How can a small protein hold on to a surface that is partly oily and partly charged? On this target, a phytanoyl-CoA dioxygenase from Alphaproteobacteria, the helical site sets the aromatic rings of F265 and F269 among K262, E273 and E276. A binder has to cover nonpolar surface without burying charges that have no partner.

The target sequence is: MAMASKLTPQQIETYRREGYCFPVDGISREHAAATRIDLEAYEGKLGAPLTAAGREERYKLHVRLPWACDIARHPAILDAVEDIIGPDILVWTSTFFIKEPETSSITMWHQDATYFGLRPHDHITAWVALSDASESSGCMEFVPEDGAARLYQHKANADPNSINGGGQTISERFDKGHTVRGRLKMGEFSLHHTLCIHSSPPNTSKDRRIGYGISYVPASVCHIGTTPQRAMLVRGEDRYGNFVHEPFPIGDDERDALELAKSRFSYNFGYAEQIEWHAQGRWDN

The starting design, an 87-residue minibinder, is: MREKIIAKARHMAILFEGDPSALSKEELEEIADLVENKDLEGLKKMADRLKERGLEELGDMIYYYFMYEITGDEEYEKKMLDLAAAL

This is the structural model for those sequences.
């Protein structure tokens, strides 16, 4: 199959220089609305919204839920990801980022790389809007990398309003410079590099702000630890063997839930390995 | 092999206690000895001692994880996955 170029050369250049690219046309508005219905039905089955459920309930749901996997494998998203990281693509993780209406929830300044222990820092996140993401609803805010990205030191923080994973925030001085707001209409997405510094403010609007963040890696990326890590091959070939491949969900909830439990188990140990790695002062290696 | 066992136990301490030093150097070396020698009864006794000093979930995870590693018994896999889901 001939490779489709989803991103323009200028969009690719912006991503490589600044560490982000938005907006990108993604799924249709109708598909995004249907996905939100599926998400809210899933929350109904859980008996609580994901914002009130345990932290574990929000991530890697593409392993269990066919409709979430359909987004992670959507051609418009994968074509854009391929334009940046090449044809051999795995999903490392995914997370629903939800801010309830009129809430004080925030995401502090951080880089995604602090959580994952992946090397080299080639992974990329597609953040898919399942509702409008505006300044008032708490869209992301990005610091341009300006060609000089590195992994800064982070520390755990005790801010009860923080919703970014693990609660880590950058602990050293950095120059924010001129930041940009990642505004998205429902169905659009942004791309951001794992070292892109970003945050988001509270949702002061009357509706939920819902994004689906999907983190992709090229097959050549590996984890710094010794626990075999799991990832889902979604395009191309894996010639490296750095990951145990997660199967696609098949709609058999017992089987799909078991695969998710195995994936979350490995993921948690990878997080502990990354914590120990950073505690040894090994941030940018 | 020994370094990997010790590292895994420290990572369990991070996950369940927030502190890799929740297991002493002596305890880490003992766990490594027990796992290398496939001493299943000794592993249970070690886990029980950890639980007696208040490390209930960590003791259980050490036991379930390494029992599964040694024996391949899926009942221990289920137990370790269930315990991890409560994190």
């Amino acid at each position: 199959m001939a490779m489709a170029s989803k991103l323009t050369p200028q969009q690719i250049e912006t991503y490589r220089r600044e560490g982000y690219c938005f907006p990108v046309d993604g799924i249709s508005r109708e598909h995004a609305a249907a996905t939100r219905i599926d998400l809210e039905a899933y929350e109904g089955k859980l008996g609580a919204p994901l914002t009130a459920a345990g932290r574990e309930e929000r991530y890697k749901l593409h392993v269990r839920l066919p409709w979430a996997c359909d987004i992670a494998r959507h051609p418009a998203i994968l074509d854009a990801v391929e334009d940046i990281i090449g044809p051999d693509i795995l999903v490392w993780t995914s997370t629903f980022f939800i801010k309830e209406p009129e809430t004080s929830s925030i995401t502090m300044w951080h880089q995604d790389a602090t959580y994952f222990g992946l090397r080299p820092h080639d992974h990329i996140t597609a953040w898919v809007a399942l509702s409008d993401a505006s300044e008032s609803s708490g869209c992301m805010e990005f610091v341009p990398e300006d060609g000089a990205a590195r992994l800064y030191q982070h520390k755990a923080n005790a801010d009860p309003n923080s919703i970014n994973g693990g609660g880590q925030t950058i602990s050293e001085r950095f120059d924010k410079g001129h930041t940009v707001r990642g505004r998205l209409k429902m169905g659009e997405f942004s791309l951001h590099h794992t070292l892109c510094i970003h945050s988001s403010p509270p949702n002061t609007s009357k509706d939920r702000r819902i994004g689906y963040g999907i983190s992709y890696v090229p097959a050549s990326v590996c984890h710094i630890g010794t626990t075999p890590q799991r990832a889902m091959l979604v395009r191309g070939e894996d010639r490296y063997g750095n990951f145990v491949h997660e199967p696609f969900p098949i709609g058999d909830d017992e089987r799909d839930a078991l695969e998710l439990a195995k994936s979350r188990f490995s993921y948690n140990f990878g997080y502990a390995e990354q914590i120990e790695w950073h505690a040894q002062g090994r941030w940018d290696n | 092999m020994r370094e990997k066992i010790i590292a895994k136990a420290r990572h369990m301490a991070i996950l369940f206690e927030g502190d890799p030093s929740a297991l002493s150097k002596e305890e880490l070396e003992e766990i490594a000895d027990l796992v290398e020698n496939k001493d299943l009864e000794g592993l249970k006794k070690m886990a029980d001692r950890l639980k007696e000093r208040g490390l209930e979930e960590l003791g259980d995870m050490i036991y379930y994880y390494f029992m599964y590693e040694i024996t391949g018994d899926e009942e221990y896999e289920k137990k370790m996955l269930d315990l991890a889901a409560a994190l």

Its helix 1 lies along the target from N268 to E276, while helices 4 and 5 gather around the target's F265. Every structure and outcome here is a model's prediction, plausible but never checked by measurement. Each mutant is built on the running best and compared with it.

Does L15G make the binder stick better to the target? No, it is predicted to make binding far worse. The binder's L15, in helix 1, rests against the target's N268, F269 and A272, and with glycine there the model cannot place the binder reliably. Glycine probably costs both the nonpolar contact and some stability of the helix.

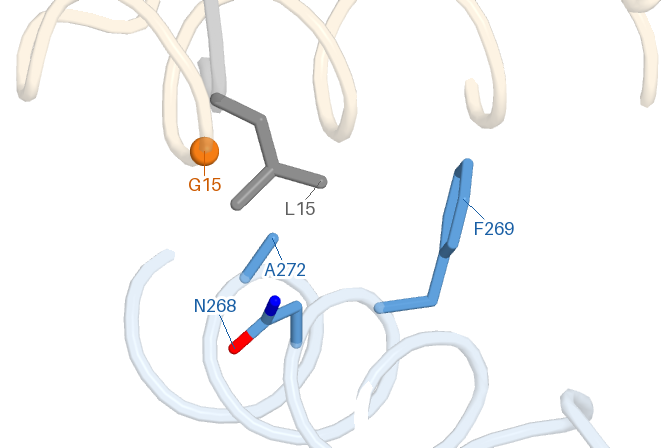
L15G beside target residues N268, F269 and A272, with the old side chain gray, the new one orange and the target's residues blue. The close-ups each come from a single predicted structure, whose polar contacts are dashed; some don't hold up in repeat predictions, and the text doesn't count them.

Is the E77I mutant an improvement or a regression over the running best? A predicted regression. E77, in the binder's helix 5, only grazes the target's K262, and isoleucine makes no lasting contact. Elsewhere the binder's I14 gains the target's E276, but its H11, L15 and Y65 lose the target's F269, A272 and F265, respectively. Even a loosely placed acid may help by attracting the lysine.

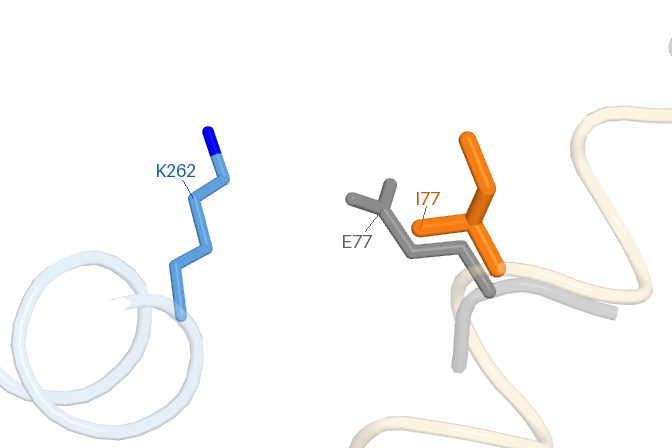
E77I shown with the target's K262.

How does L15V alter the interaction between binder and target? The modelled interaction is greatly diminished. Valine keeps the target's N268 but no longer reaches F269 or A272. The binder's I14 picks up the target's E276, while its L81 lets go of A261. Being nonpolar is apparently not enough here: valine is shorter than leucine, and its branching suits a helix less well.

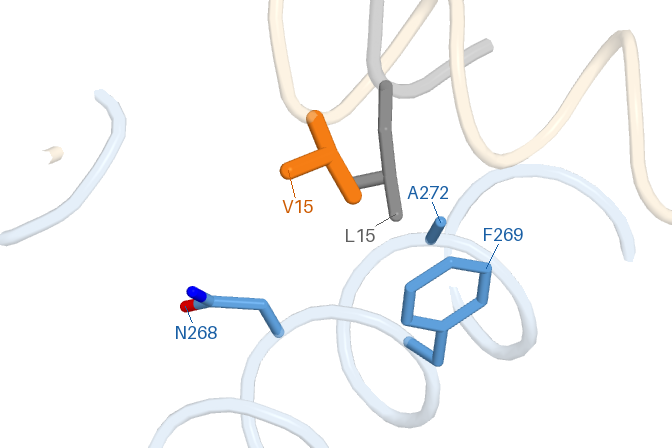
L15V shown with the target's N268, F269 and A272.

Is K4E deleterious to binding? No, it is predicted to be advantageous, and this mutant becomes the running best. Neither lysine nor glutamate at this helix 1 position touches the target consistently, so the contacts do not explain the gain. A negative charge near the start of a helix often stabilizes it, which is one possibility.

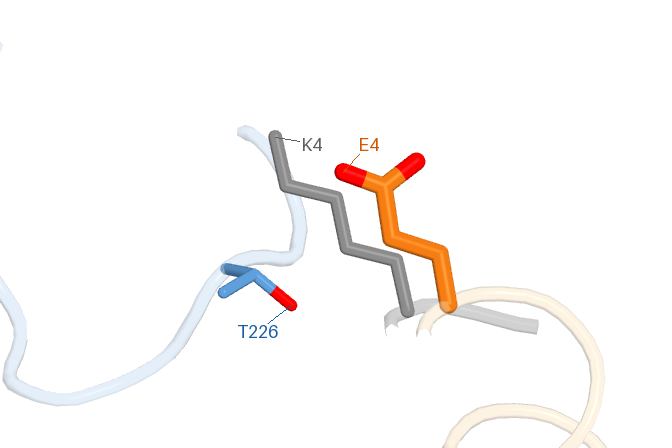
K4E shown with the target's T226.

Do K79F and M80L together make the binder stick better? No, they are expected to make binding worse. Both are in the binder's helix 5. Position 79 stays clear of the target either way, and leucine at 80 lies against the target's F265 as methionine does. The contacts offer no explanation, and neither mutation can be blamed alone.

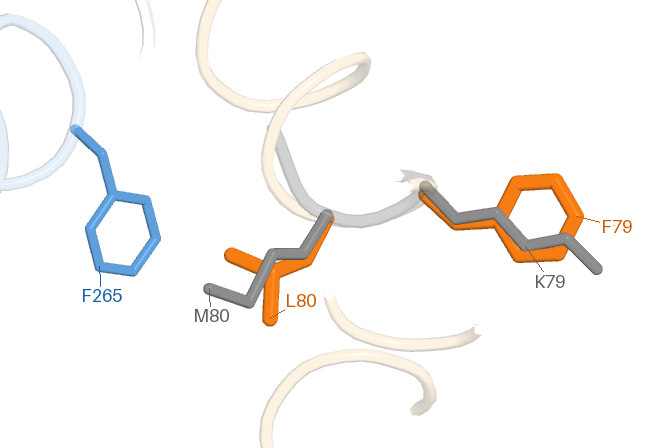
M80L and K79F shown with the target's F265.

Is I14Y an improvement or a regression? A large regression, by prediction. In the running best, I14 of helix 1 nestles against the target's A272 and I275. With tyrosine, no dependable bound arrangement emerges. The long, rigid ring may not fit where a compact aliphatic side chain does.

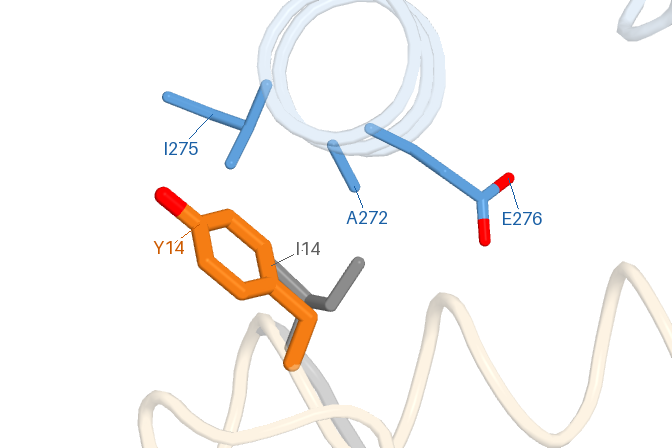
I14Y, laid onto the earlier design's pose, with the target's A272, I275 and E276.

What does L81N do to the interaction? It is computed to diminish it sharply. L81, in the binder's helix 5, leans on the target's K262 and F265, and the asparagine mutant has no well-defined position on the target. A polar amide is probably a poor replacement beside a phenyl ring and the hydrocarbon stem of a lysine.

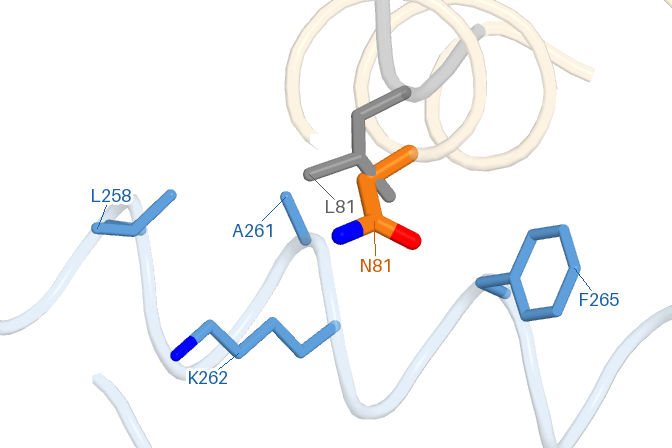
L81N shown with the target's L258, A261, K262 and F265.

Is H11Y deleterious? Yes, severely so in the prediction. H11, in the binder's helix 1, sits against the target's F269, A272, E273 and E276, and hydrogen-bonds to E276. Tyrosine touches the same residues but loses that bond. Histidine seems to offer both a flat ring for packing and a nitrogen at the right distance from the acid.

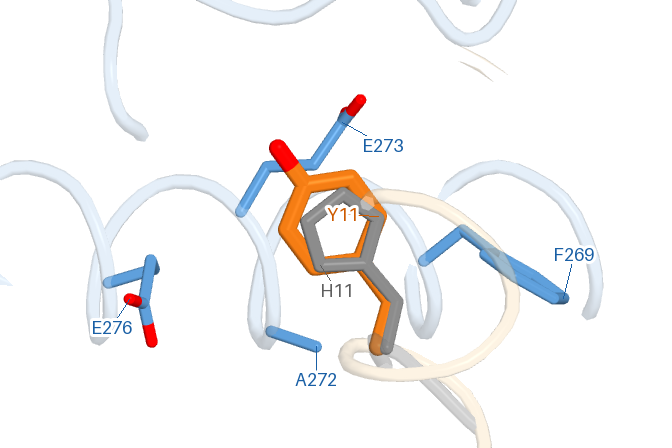
H11Y shown with the target's F269, A272, E273 and E276.

Does E77A make the binder stick better? No, predicted binding gets worse. The binder's glancing contact with the target's K262 disappears, as it does with isoleucine. Since small, helix-friendly alanine also loses ground, the missing negative charge is a likelier common cause than bulk or shape.

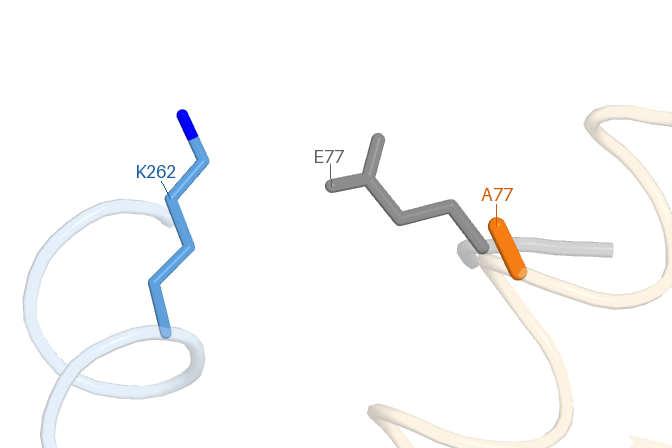
E77A shown with the target's K262.

Is A84V an improvement or a regression? A predicted improvement, and the new running best. Alanine at this spot in the binder's helix 5 meets only the target's F265. Valine keeps that contact and extends to N268, while M61 in the binder's helix 4 now reaches the target's F269. The added methyl groups appear to fill spare room beside the aromatic patch.

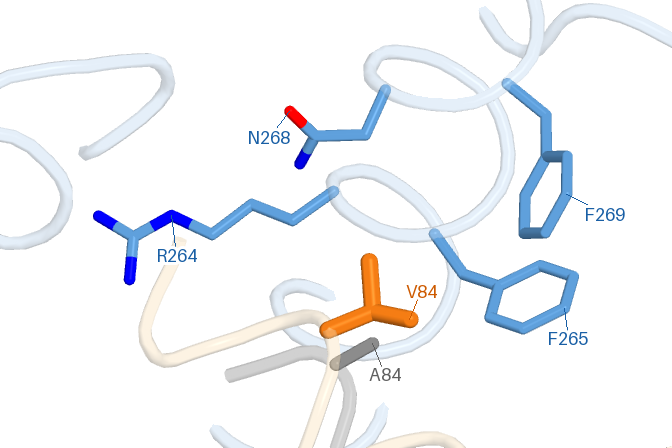
A84V shown with the target's R264, F265, N268 and F269.

How do R10K and V84A together alter the interaction? They greatly diminish it in the model. R10, in the binder's helix 1, forms a salt bridge with the target's E276, which lysine hardly reaches. Returning position 84 to alanine gives up the target's N268, and the binder's M61 loses F269. That reversal undoes the previous gain. The larger drop here suggests that arginine's reach matters too, though R10K is not tested alone.

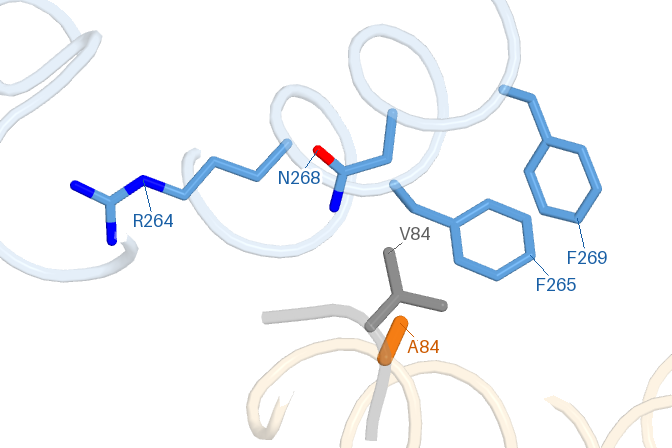
V84A shown with the target's R264, F265, N268 and F269.

Is the combination of H11L and I14F deleterious? Yes, it is predicted to be strongly so, and the binder's placement becomes uncertain. Leucine cannot make the hydrogen bond from H11 to the target's E276, and phenylalanine puts a ring where I14 meets the target's A272 and I275. Both changes echo the earlier tyrosine mutants, but their shares of the loss cannot be separated.

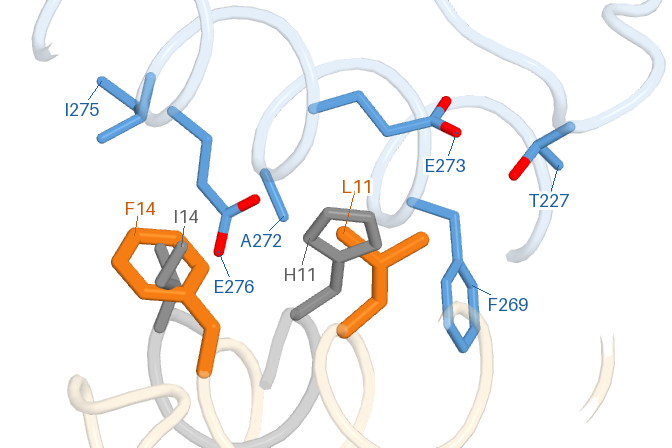
H11L and I14F shown with the target's T227, F269, A272, E273, I275 and E276.

Does K8I make the binder stick better? No, the prediction is for much worse binding. K8, in the binder's helix 1, lies across the target's F269 and hydrogen-bonds to T227 in a target loop. Isoleucine keeps the packing but cannot form the bond, so the position seems to need a polar tip as well as a nonpolar stem.

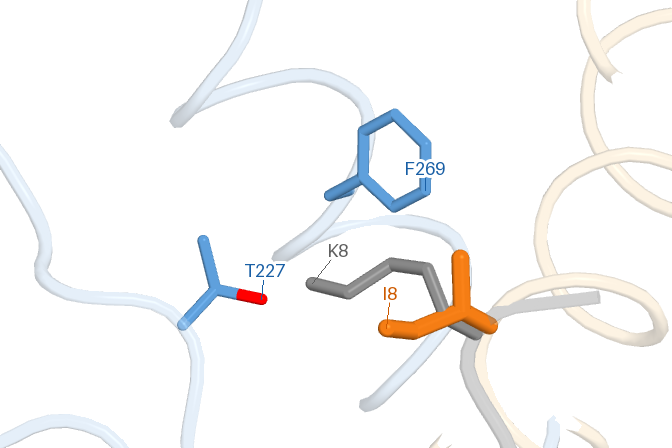
K8I shown with the target's T227 and F269.

Is the mutant with K8R and M80S an improvement or a regression? An improvement in predicted binding, so both mutations are carried forward. Arginine preserves the bond to the target's T227 and the contact with F269, while serine only brushes the F265 that methionine rested on. The binder's far end also engages: A85 meets the target's A261, and V84 and L87 make backbone hydrogen bonds with the target's N268 and Y59, respectively. The smaller residue at 80 may let that end settle closer, but the credit cannot be divided between the mutations.

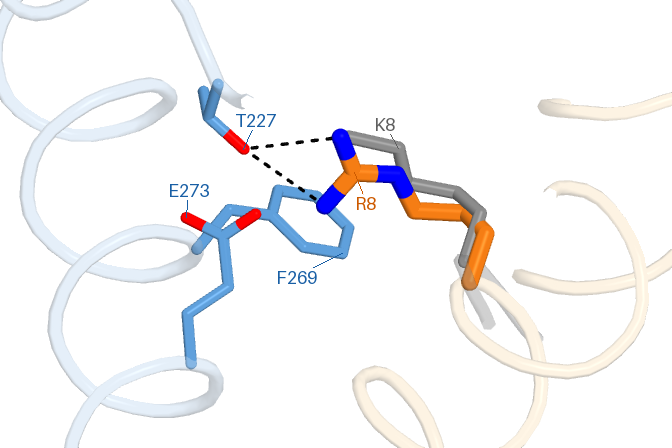
K8R shown with the target's T227, F269 and E273.

How does L15H alter the interaction? It is expected to weaken it greatly, and the running best stands. The binder's leucine contacts with the target's N268, F269 and A272 give way to a complex that the model cannot settle on. Histidine is flat and more polar, and together with the glycine and valine results this suggests that both leucine's shape and its oiliness count.

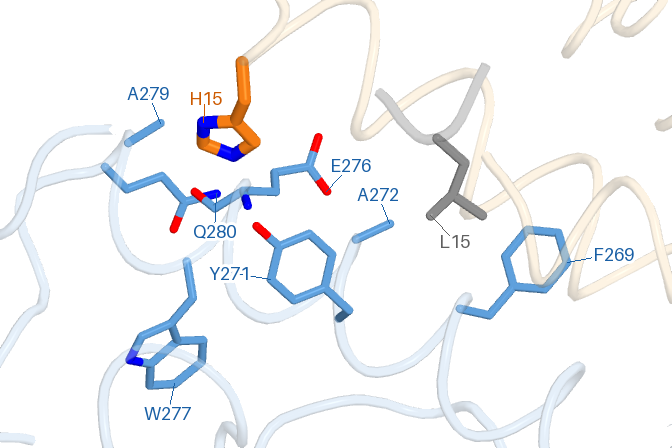
L15H, laid onto the earlier design's pose, with target residues including F269, Y271, A272 and E276.

The best design overall carries K4E, K8R, M80S and A84V. It is predicted to bind far better than the starting design, and its interface is modelled with confidence.

Its sequence is: MREEIIARARHMAILFEGDPSALSKEELEEIADLVENKDLEGLKKMADRLKERGLEELGDMIYYYFMYEITGDEEYEKKSLDLVAAL

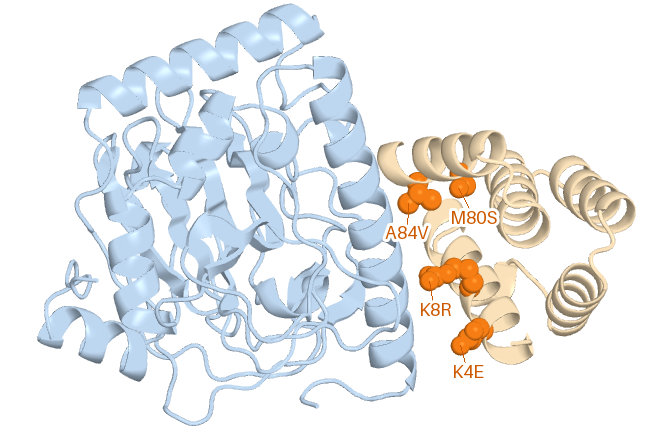
The whole final complex, with the target pale blue, the binder pale orange and the side chains that differ from the start as orange spheres.

What does this target want from a binder? The predictions favor closely fitted aliphatic side chains over its nonpolar patch: leucine at binder position 15 against the target's F269 and A272, isoleucine at 14 against A272 and I275, leucine at 81 against F265, and valine at 84 between F265 and N268. The binder's M12, M61 and Y65 complete the cover, though they are untested.

Around that patch, the predictions favor polar groups with the right reach: arginine or lysine at binder position 8 for the target's T227, histidine at 11 and probably arginine at 10 for its E276, and glutamate at 77 near its K262. They also favor glutamate at 4, and accept serine at 80 alongside R8. They argue against shrinking L15, making position 15 or 81 polar, putting a ring at 14, and giving up the hydrogen bonds at 8 and 11, even for side chains that still pack against the target.